Interviewer: Which surface does the binder cover?

Designer: Mainly an exposed strand and a neighbouring turn on a YwqK family antitoxin from Sphingobacteriaceae. Every structure and effect described here is a prediction, unconfirmed by experiment.

Interviewer: The target sequence is MRTLYLSFILLCVCAKANAQSYYKELTTDRVTINKPDEIITAYTKPAKGEVTAEPEREYVWYSAGRIHNTQGGYSGKLLNGGYSSQYPGKNLKEQGEYSNGLKNGEWRSWYQNGKLKEISIWCNGVKHGRFSEFDENGNLLKSGSYRNGLLHGDVASFNGKDSSTVAYYKNGKPAVKKKLNISAKKMVPGFLKKKQKAKKEGEPDNKN

The starting minibinder is MSKELRKHIERLAEIAREYNGKFTLDEKGGEYIFTVYKNNQKYVFVLSDEDSEEYLKNAERKVEEIVKS

Co-folded model of the target and the binder:
Amino acid sequence: MRTLYLSFILLCVCAKANAQSYYKELTTDRVTINKPDEIITAYTKPAKGEVTAEPEREYVWYSAGRIHNTQGGYSGKLLNGGYSSQYPGKNLKEQGEYSNGLKNGEWRSWYQNGKLKEISIWCNGVKHGRFSEFDENGNLLKSGSYRNGLLHGDVASFNGKDSSTVAYYKNGKPAVKKKLNISAKKMVPGFLKKKQKAKKEGEPDNKN
Amino acid sequence: MSKELRKHIERLAEIAREYNGKFTLDEKGGEYIFTVYKNNQKYVFVLSDEDSEEYLKNAERKVEEIVKS
Repeated sequence: MRTLYLSFILLCVCAKANAQSYYKELTTDRVTINKPDEIITAYTKPAKGEVTAEPEREYVWYSAGRIHNTQGGYSGKLLNGGYSSQYPGKNLKEQGEYSNGLKNGEWRSWYQNGKLKEISIWCNGVKHGRFSEFDENGNLLKSGSYRNGLLHGDVASFNGKDSSTVAYYKNGKPAVKKKLNISAKKMVPGFLKKKQKAKKEGEPDNKN
Repeated sequence: MSKELRKHIERLAEIAREYNGKFTLDEKGGEYIFTVYKNNQKYVFVLSDEDSEEYLKNAERKVEEIVKS
């Protein structure tokens, strides 16, 4: 009875300690890099040998006061966790997360005036998902999607007040959509109309 | 390394020593990398002969804030 109870307590303590130790090993070191044109805050994981590098991927890693970007490998501590950088005036320049040296999730960048420049989605170090680009005045310039690092689907470019143009991409290359006997407007009429009516109210802003 | 940069780096080291702060100094590719260690964190300052006096003085102030904290 007492021996089983001690084993149970040891198991619970070991499980908690392992989870805390595992988390600490993944996000142990915070580094702040002060440069005249940029201040970077990043997190690194402690062990080099835990990640097998993929030959086609660009890994981001820290060594001796510098951040490196190399294809197919790394020789320092992989970035893992939050990442941010600032212009000299303390406005955010870029923000997102790294997972084992690869960009992952939503990434944002800003102009020096504090206005949003780009939002994009990353998976395993390549763009994968929706993106939007803005000018220095906060106007939408471009919106579309990436798939496995390549432009995919419709990409809209906005040319001021008057018009937008749409180019179709397949595997990162401009392509001609197969002509449809069915109106694409009927396929997305309500959603597109709601998007256009709501775009001023629902547009991304500088939230830092 | 210029005389001006050497003076600032020596001041950074003096500030760190005064407060028993741990630091390293490395040189790579014409850049001087001053690292201060505090509370299991690394505070890196990239310095060069081309840096402004204002930037270098600000680095001294930041190092002092770190080691005093």

How do they meet?

Designer: The binder's third strand pairs with target residues R30 to N34. Its first two strands reach target R66, and its second helix lies over target N34 to P36.

Interviewer: What do G29D, F45Y and K62R do together?

Designer: The modelled interface holds steady. Binder D29, in a loop, gains a salt bridge to target R66, while R62 loses the lysine's hydrogen bond to target N34. Binder Y45 rests against that asparagine as phenylalanine does. Gains and losses may cancel, and the baseline stays.

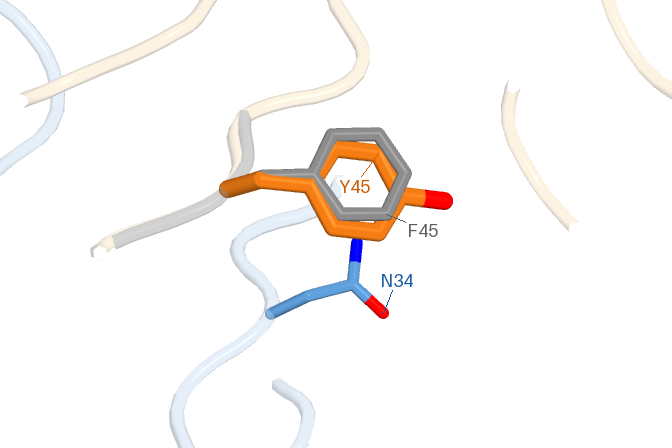
F45Y beside target N34, with the old binder overlaid on the new pose, the old side chain gray, the new orange and target residues blue. Only one of the repeated predictions is pictured each time, with dashes for its possible hydrogen bonds; some don't hold up in repeat predictions, and the text doesn't count them.

Interviewer: And Y55F, in the second helix?

Designer: The modelled interface is essentially unchanged. Removing the hydroxyl costs a hydrogen bond to the backbone of target N34, but the ring still covers target K35 and P36. That bond appears dispensable.

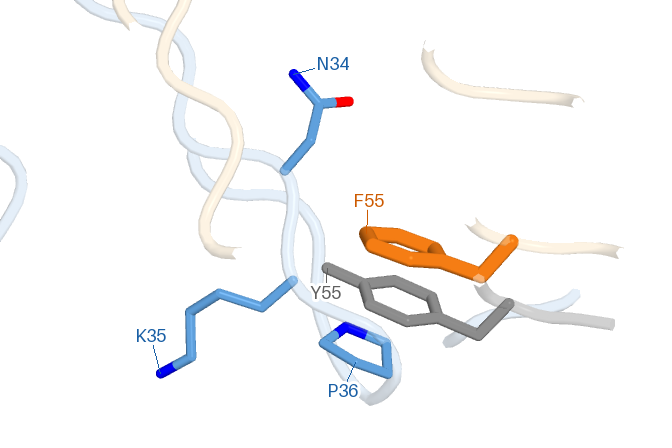
Y55F with target N34, K35 and P36.

Interviewer: What about K28Q, in the first strand?

Designer: It makes no appreciable difference. Glutamine keeps the backbone hydrogen bond to target R66 and adds hydrogen bonds to that arginine and the backbone of target A64. These bring no evident benefit, so lysine stays.

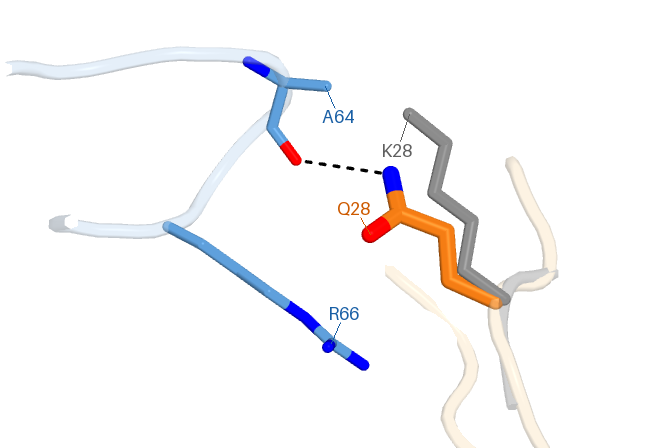
K28Q with target A64 and R66, the old binder overlaid.

Interviewer: Suppose H8Y, Q41D and Y55F are combined.

Designer: Again the modelled interface stays level. On the third strand, binder D41 replaces a hydrogen bond to target R30 with a salt bridge. Binder F55 offers packing without the hydroxyl's bond, and position 8 makes no lasting contact. None is carried forward.

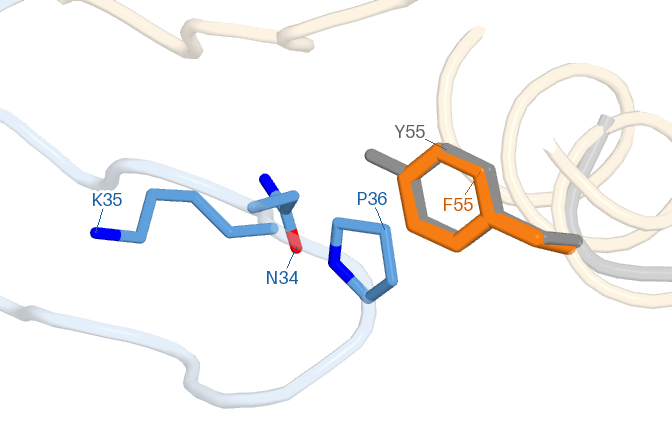
Y55F with target N34, K35 and P36, the old binder overlaid.

Interviewer: How does K42D, on the third strand, fare?

Designer: The modelled interface improves greatly. The binder's lysine sits near target K77, positive beside positive. Aspartate removes that pairing, keeps the backbone bonds to target R30 and T32, and hydrogen-bonds to target T28 and Y62. Both lost repulsion and new bonds probably contribute. This variant becomes the baseline.

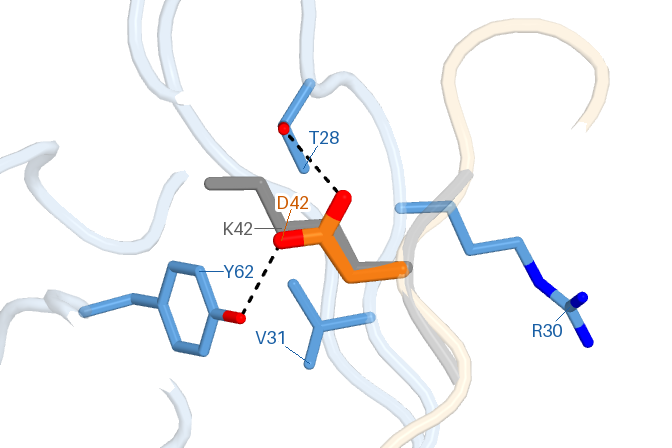
K42D with target T28, R30, V31 and Y62, the old binder overlaid.

Interviewer: What happens with Y55E?

Designer: The modelled interface deteriorates sharply. Tyrosine lies across target K35 and P36, whereas glutamate only grazes the proline. Since phenylalanine is tolerated, the broad aromatic face seems to be what matters.

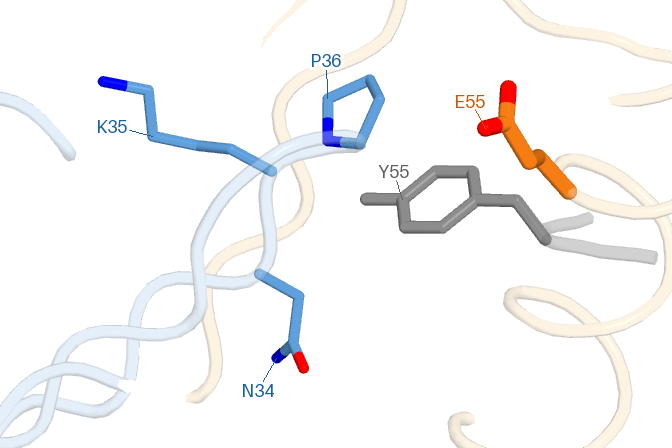
Y55E with target N34, K35 and P36.

Interviewer: And K28L, V44I and K62W together?

Designer: They bring a large deterioration. Binder L28 packs against target R66, removing a like-charge pairing. I44, on the third strand, adds contacts with target V31, T32 and Y62, and W62 trades a hydrogen bond for packing on target N34 and I39. Meanwhile, binder D42 loses its bond to target Y62, and binder I33 leaves target R66. Crowding is plausible, but no single substitution can be blamed.

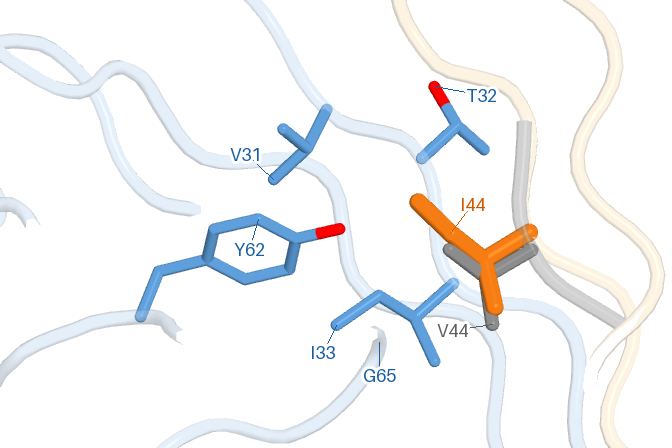
V44I with target V31, T32, I33, Y62 and G65.

Interviewer: What does L25M do in the first strand?

Designer: The modelled interface deteriorates. Neither side chain touches the target consistently, so the contacts leave this unexplained.

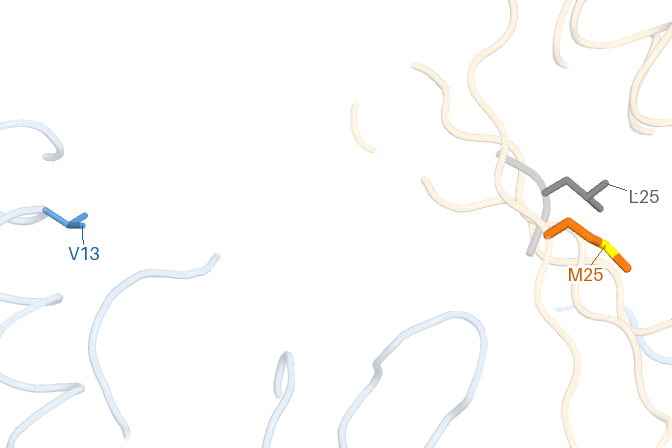
L25M with target V13.

Interviewer: What about F45A, on the third strand?

Designer: The deterioration is severe, and the binder can no longer be placed reliably. Phenylalanine rests against target N34, and tyrosine is tolerated in an earlier variant. A large ring may support both that contact and the binder's own fold.

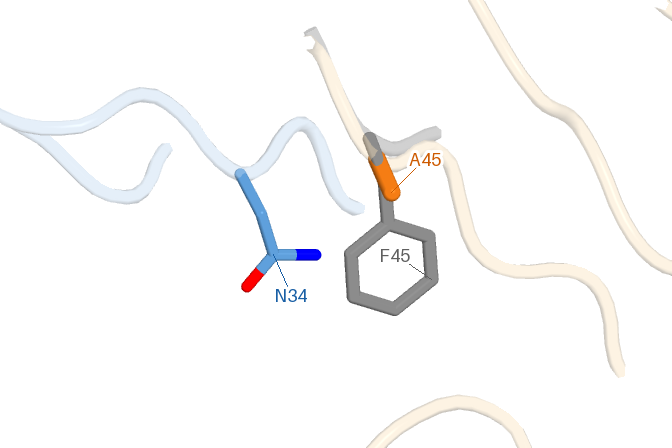
F45A with target N34, the variant overlaid on the earlier pose.

Interviewer: How do D42R, V46I and Y55F fare?

Designer: The modelled interface deteriorates heavily. The pose shifts, and binder R42 puts positive charge back near target K77, losing the bonds to target T28, R30 and Y62. Binder I46 adds packing on target I33, while F55 keeps the ring contacts. Given the lysine result, I suspect arginine, though this variant doesn't isolate it.

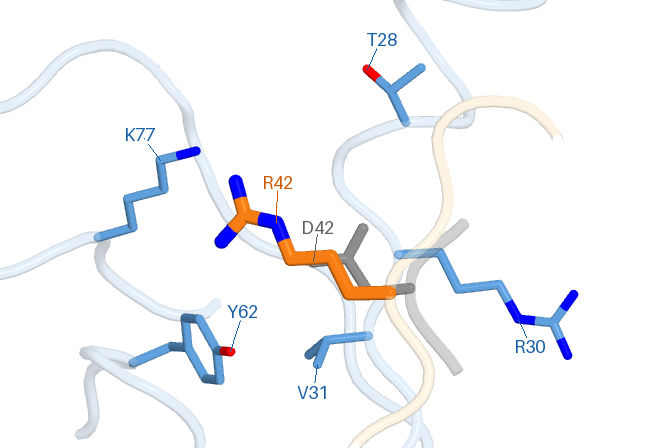
D42R with target T28, R30, V31, Y62 and K77.

Interviewer: And N40R, in the loop before the third strand?

Designer: Here the modelled interface improves. Asparagine touches target T27 and pairs with target D29 through the backbone. Arginine forms a salt bridge with that aspartate and hydrogen-bonds to the threonine's backbone, so its reach and charge seem to suit this spot. It joins the baseline.

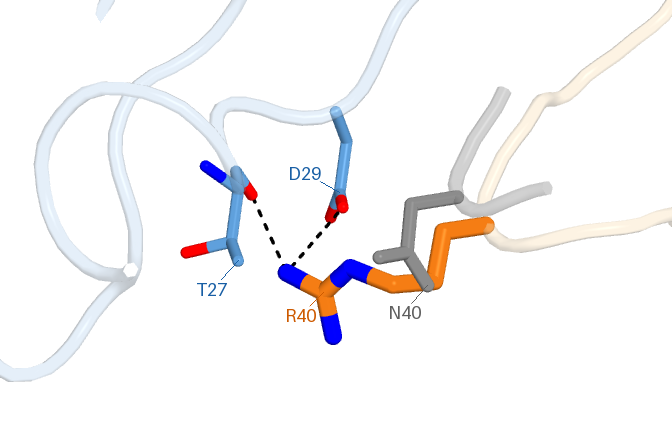
N40R with target T27 and D29.

Interviewer: What comes of K28V, T35I and Q41D?

Designer: The modelled interface improves, and all three enter the baseline. On the second strand, binder T35 only brushes target G65, whereas isoleucine packs against A64 and G65. Binder V28 keeps packing on target R66, and D41 forms a salt bridge with target R30. That arginine also gains hydrogen bonds from binder Y43 and the backbone of R40, although binder E31 loses its salt bridge to target R66. The credit belongs to the group, especially as Q41D also appears in a neutral variant.

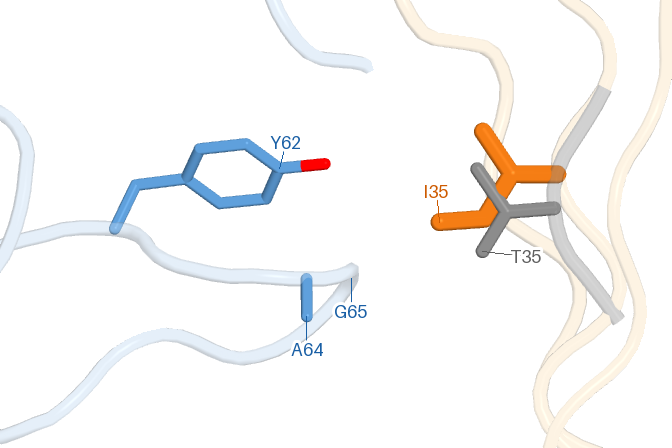
T35I with target Y62, A64 and G65.

Interviewer: What if the substitution is D41H?

Designer: The modelled interface is about the same. Histidine gives up the salt bridge to target R30 but still packs there, touches target V31 and hydrogen-bonds to target T32. Binder Y43 also loses its bond to target R30. Negative charge appears optional at 41, though aspartate stays.

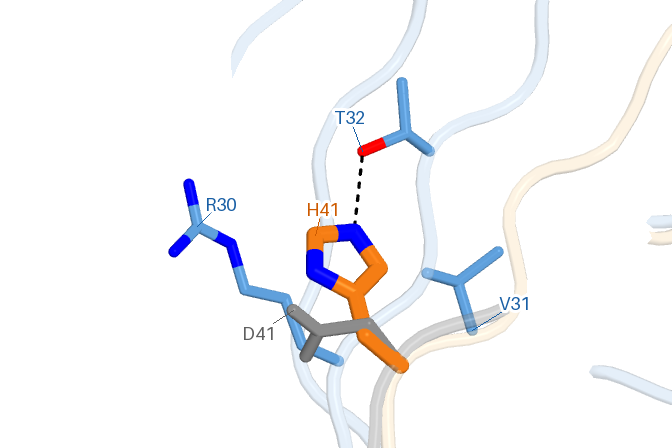
D41H with target R30, V31 and T32.

Interviewer: And K62S, in the second helix?

Designer: There is no real change. Serine loses the lysine's hydrogen bond to target N34, suggesting that bond contributes little. The baseline keeps lysine.

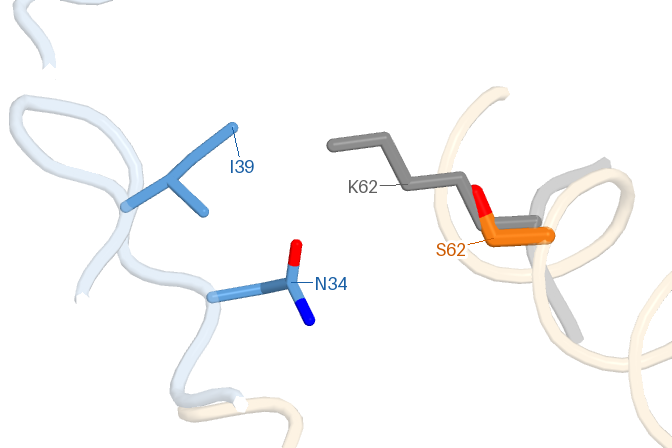
K62S with target N34 and I39.

Interviewer: What about K3E, H8Y and L12M, in the first helix?

Designer: The modelled interface holds level. None of these positions has a lasting target contact before or after, and the substitutions are left behind.

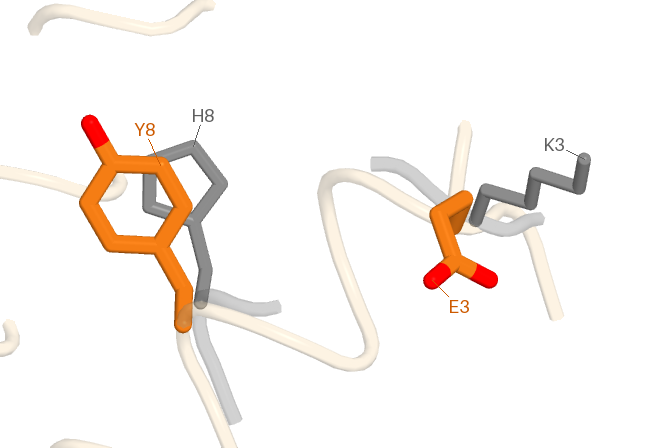
K3E and H8Y, with no target residue near enough to draw.

Interviewer: How about I35M, V46F and Y55F?

Designer: With these, the modelled interface deteriorates. Binder M35 loses contact with target A64, and F46 spreads beyond target K35 to I33, G65 and R66. Binder V28 leaves that arginine, while E31 regains its salt bridge. F55 keeps its packing and is neutral alone, so I suspect the other two, without separating them.

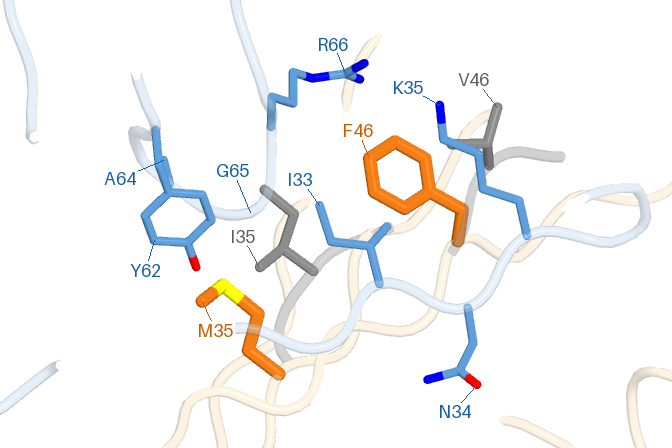
V46F and I35M with target I33, N34, K35, Y62, A64, G65 and R66.

Interviewer: Which design is best overall?

Designer: The one carrying K28V, T35I, N40R, Q41D and K42D, whose modelled interface is confident and greatly improved over the start: MSKELRKHIERLAEIAREYNGKFTLDEVGGEYIFIVYKNRDDYVFVLSDEDSEEYLKNAERKVEEIVKS

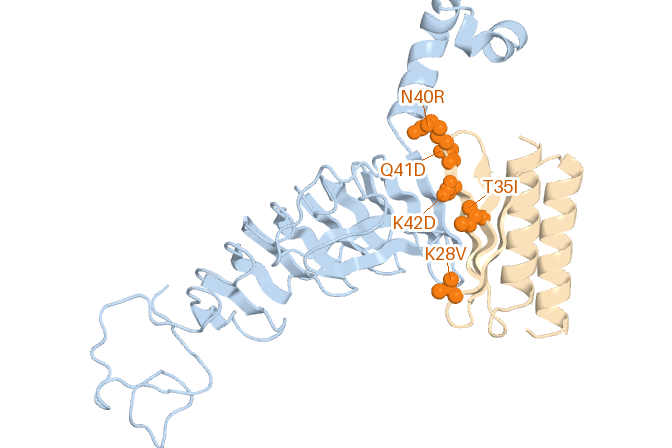
The final complex, with the target pale blue, the binder pale orange and the changed side chains as orange spheres.

Interviewer: So what does this target want from a binder?

Designer: The predictions favor backbone pairing through binder positions 42, 44 and 46, with aspartate at 42 near target Y62 and K77, and arginine at 40 facing target D29. They favor aromatic rings at 45 and 55, against target N34 to P36. Binder V28 and I35 suit the target's A64 to R66 stretch, though they succeed only as part of a group. Position 41 accepts aspartate or histidine, and 62 can do without its hydrogen bond.

They argue against positive charge at 42, losing either ring, and methionine at 25. Larger side chains at 44 or 46 deserve caution too: they add contacts, yet every combination containing one has a poorer modelled interface.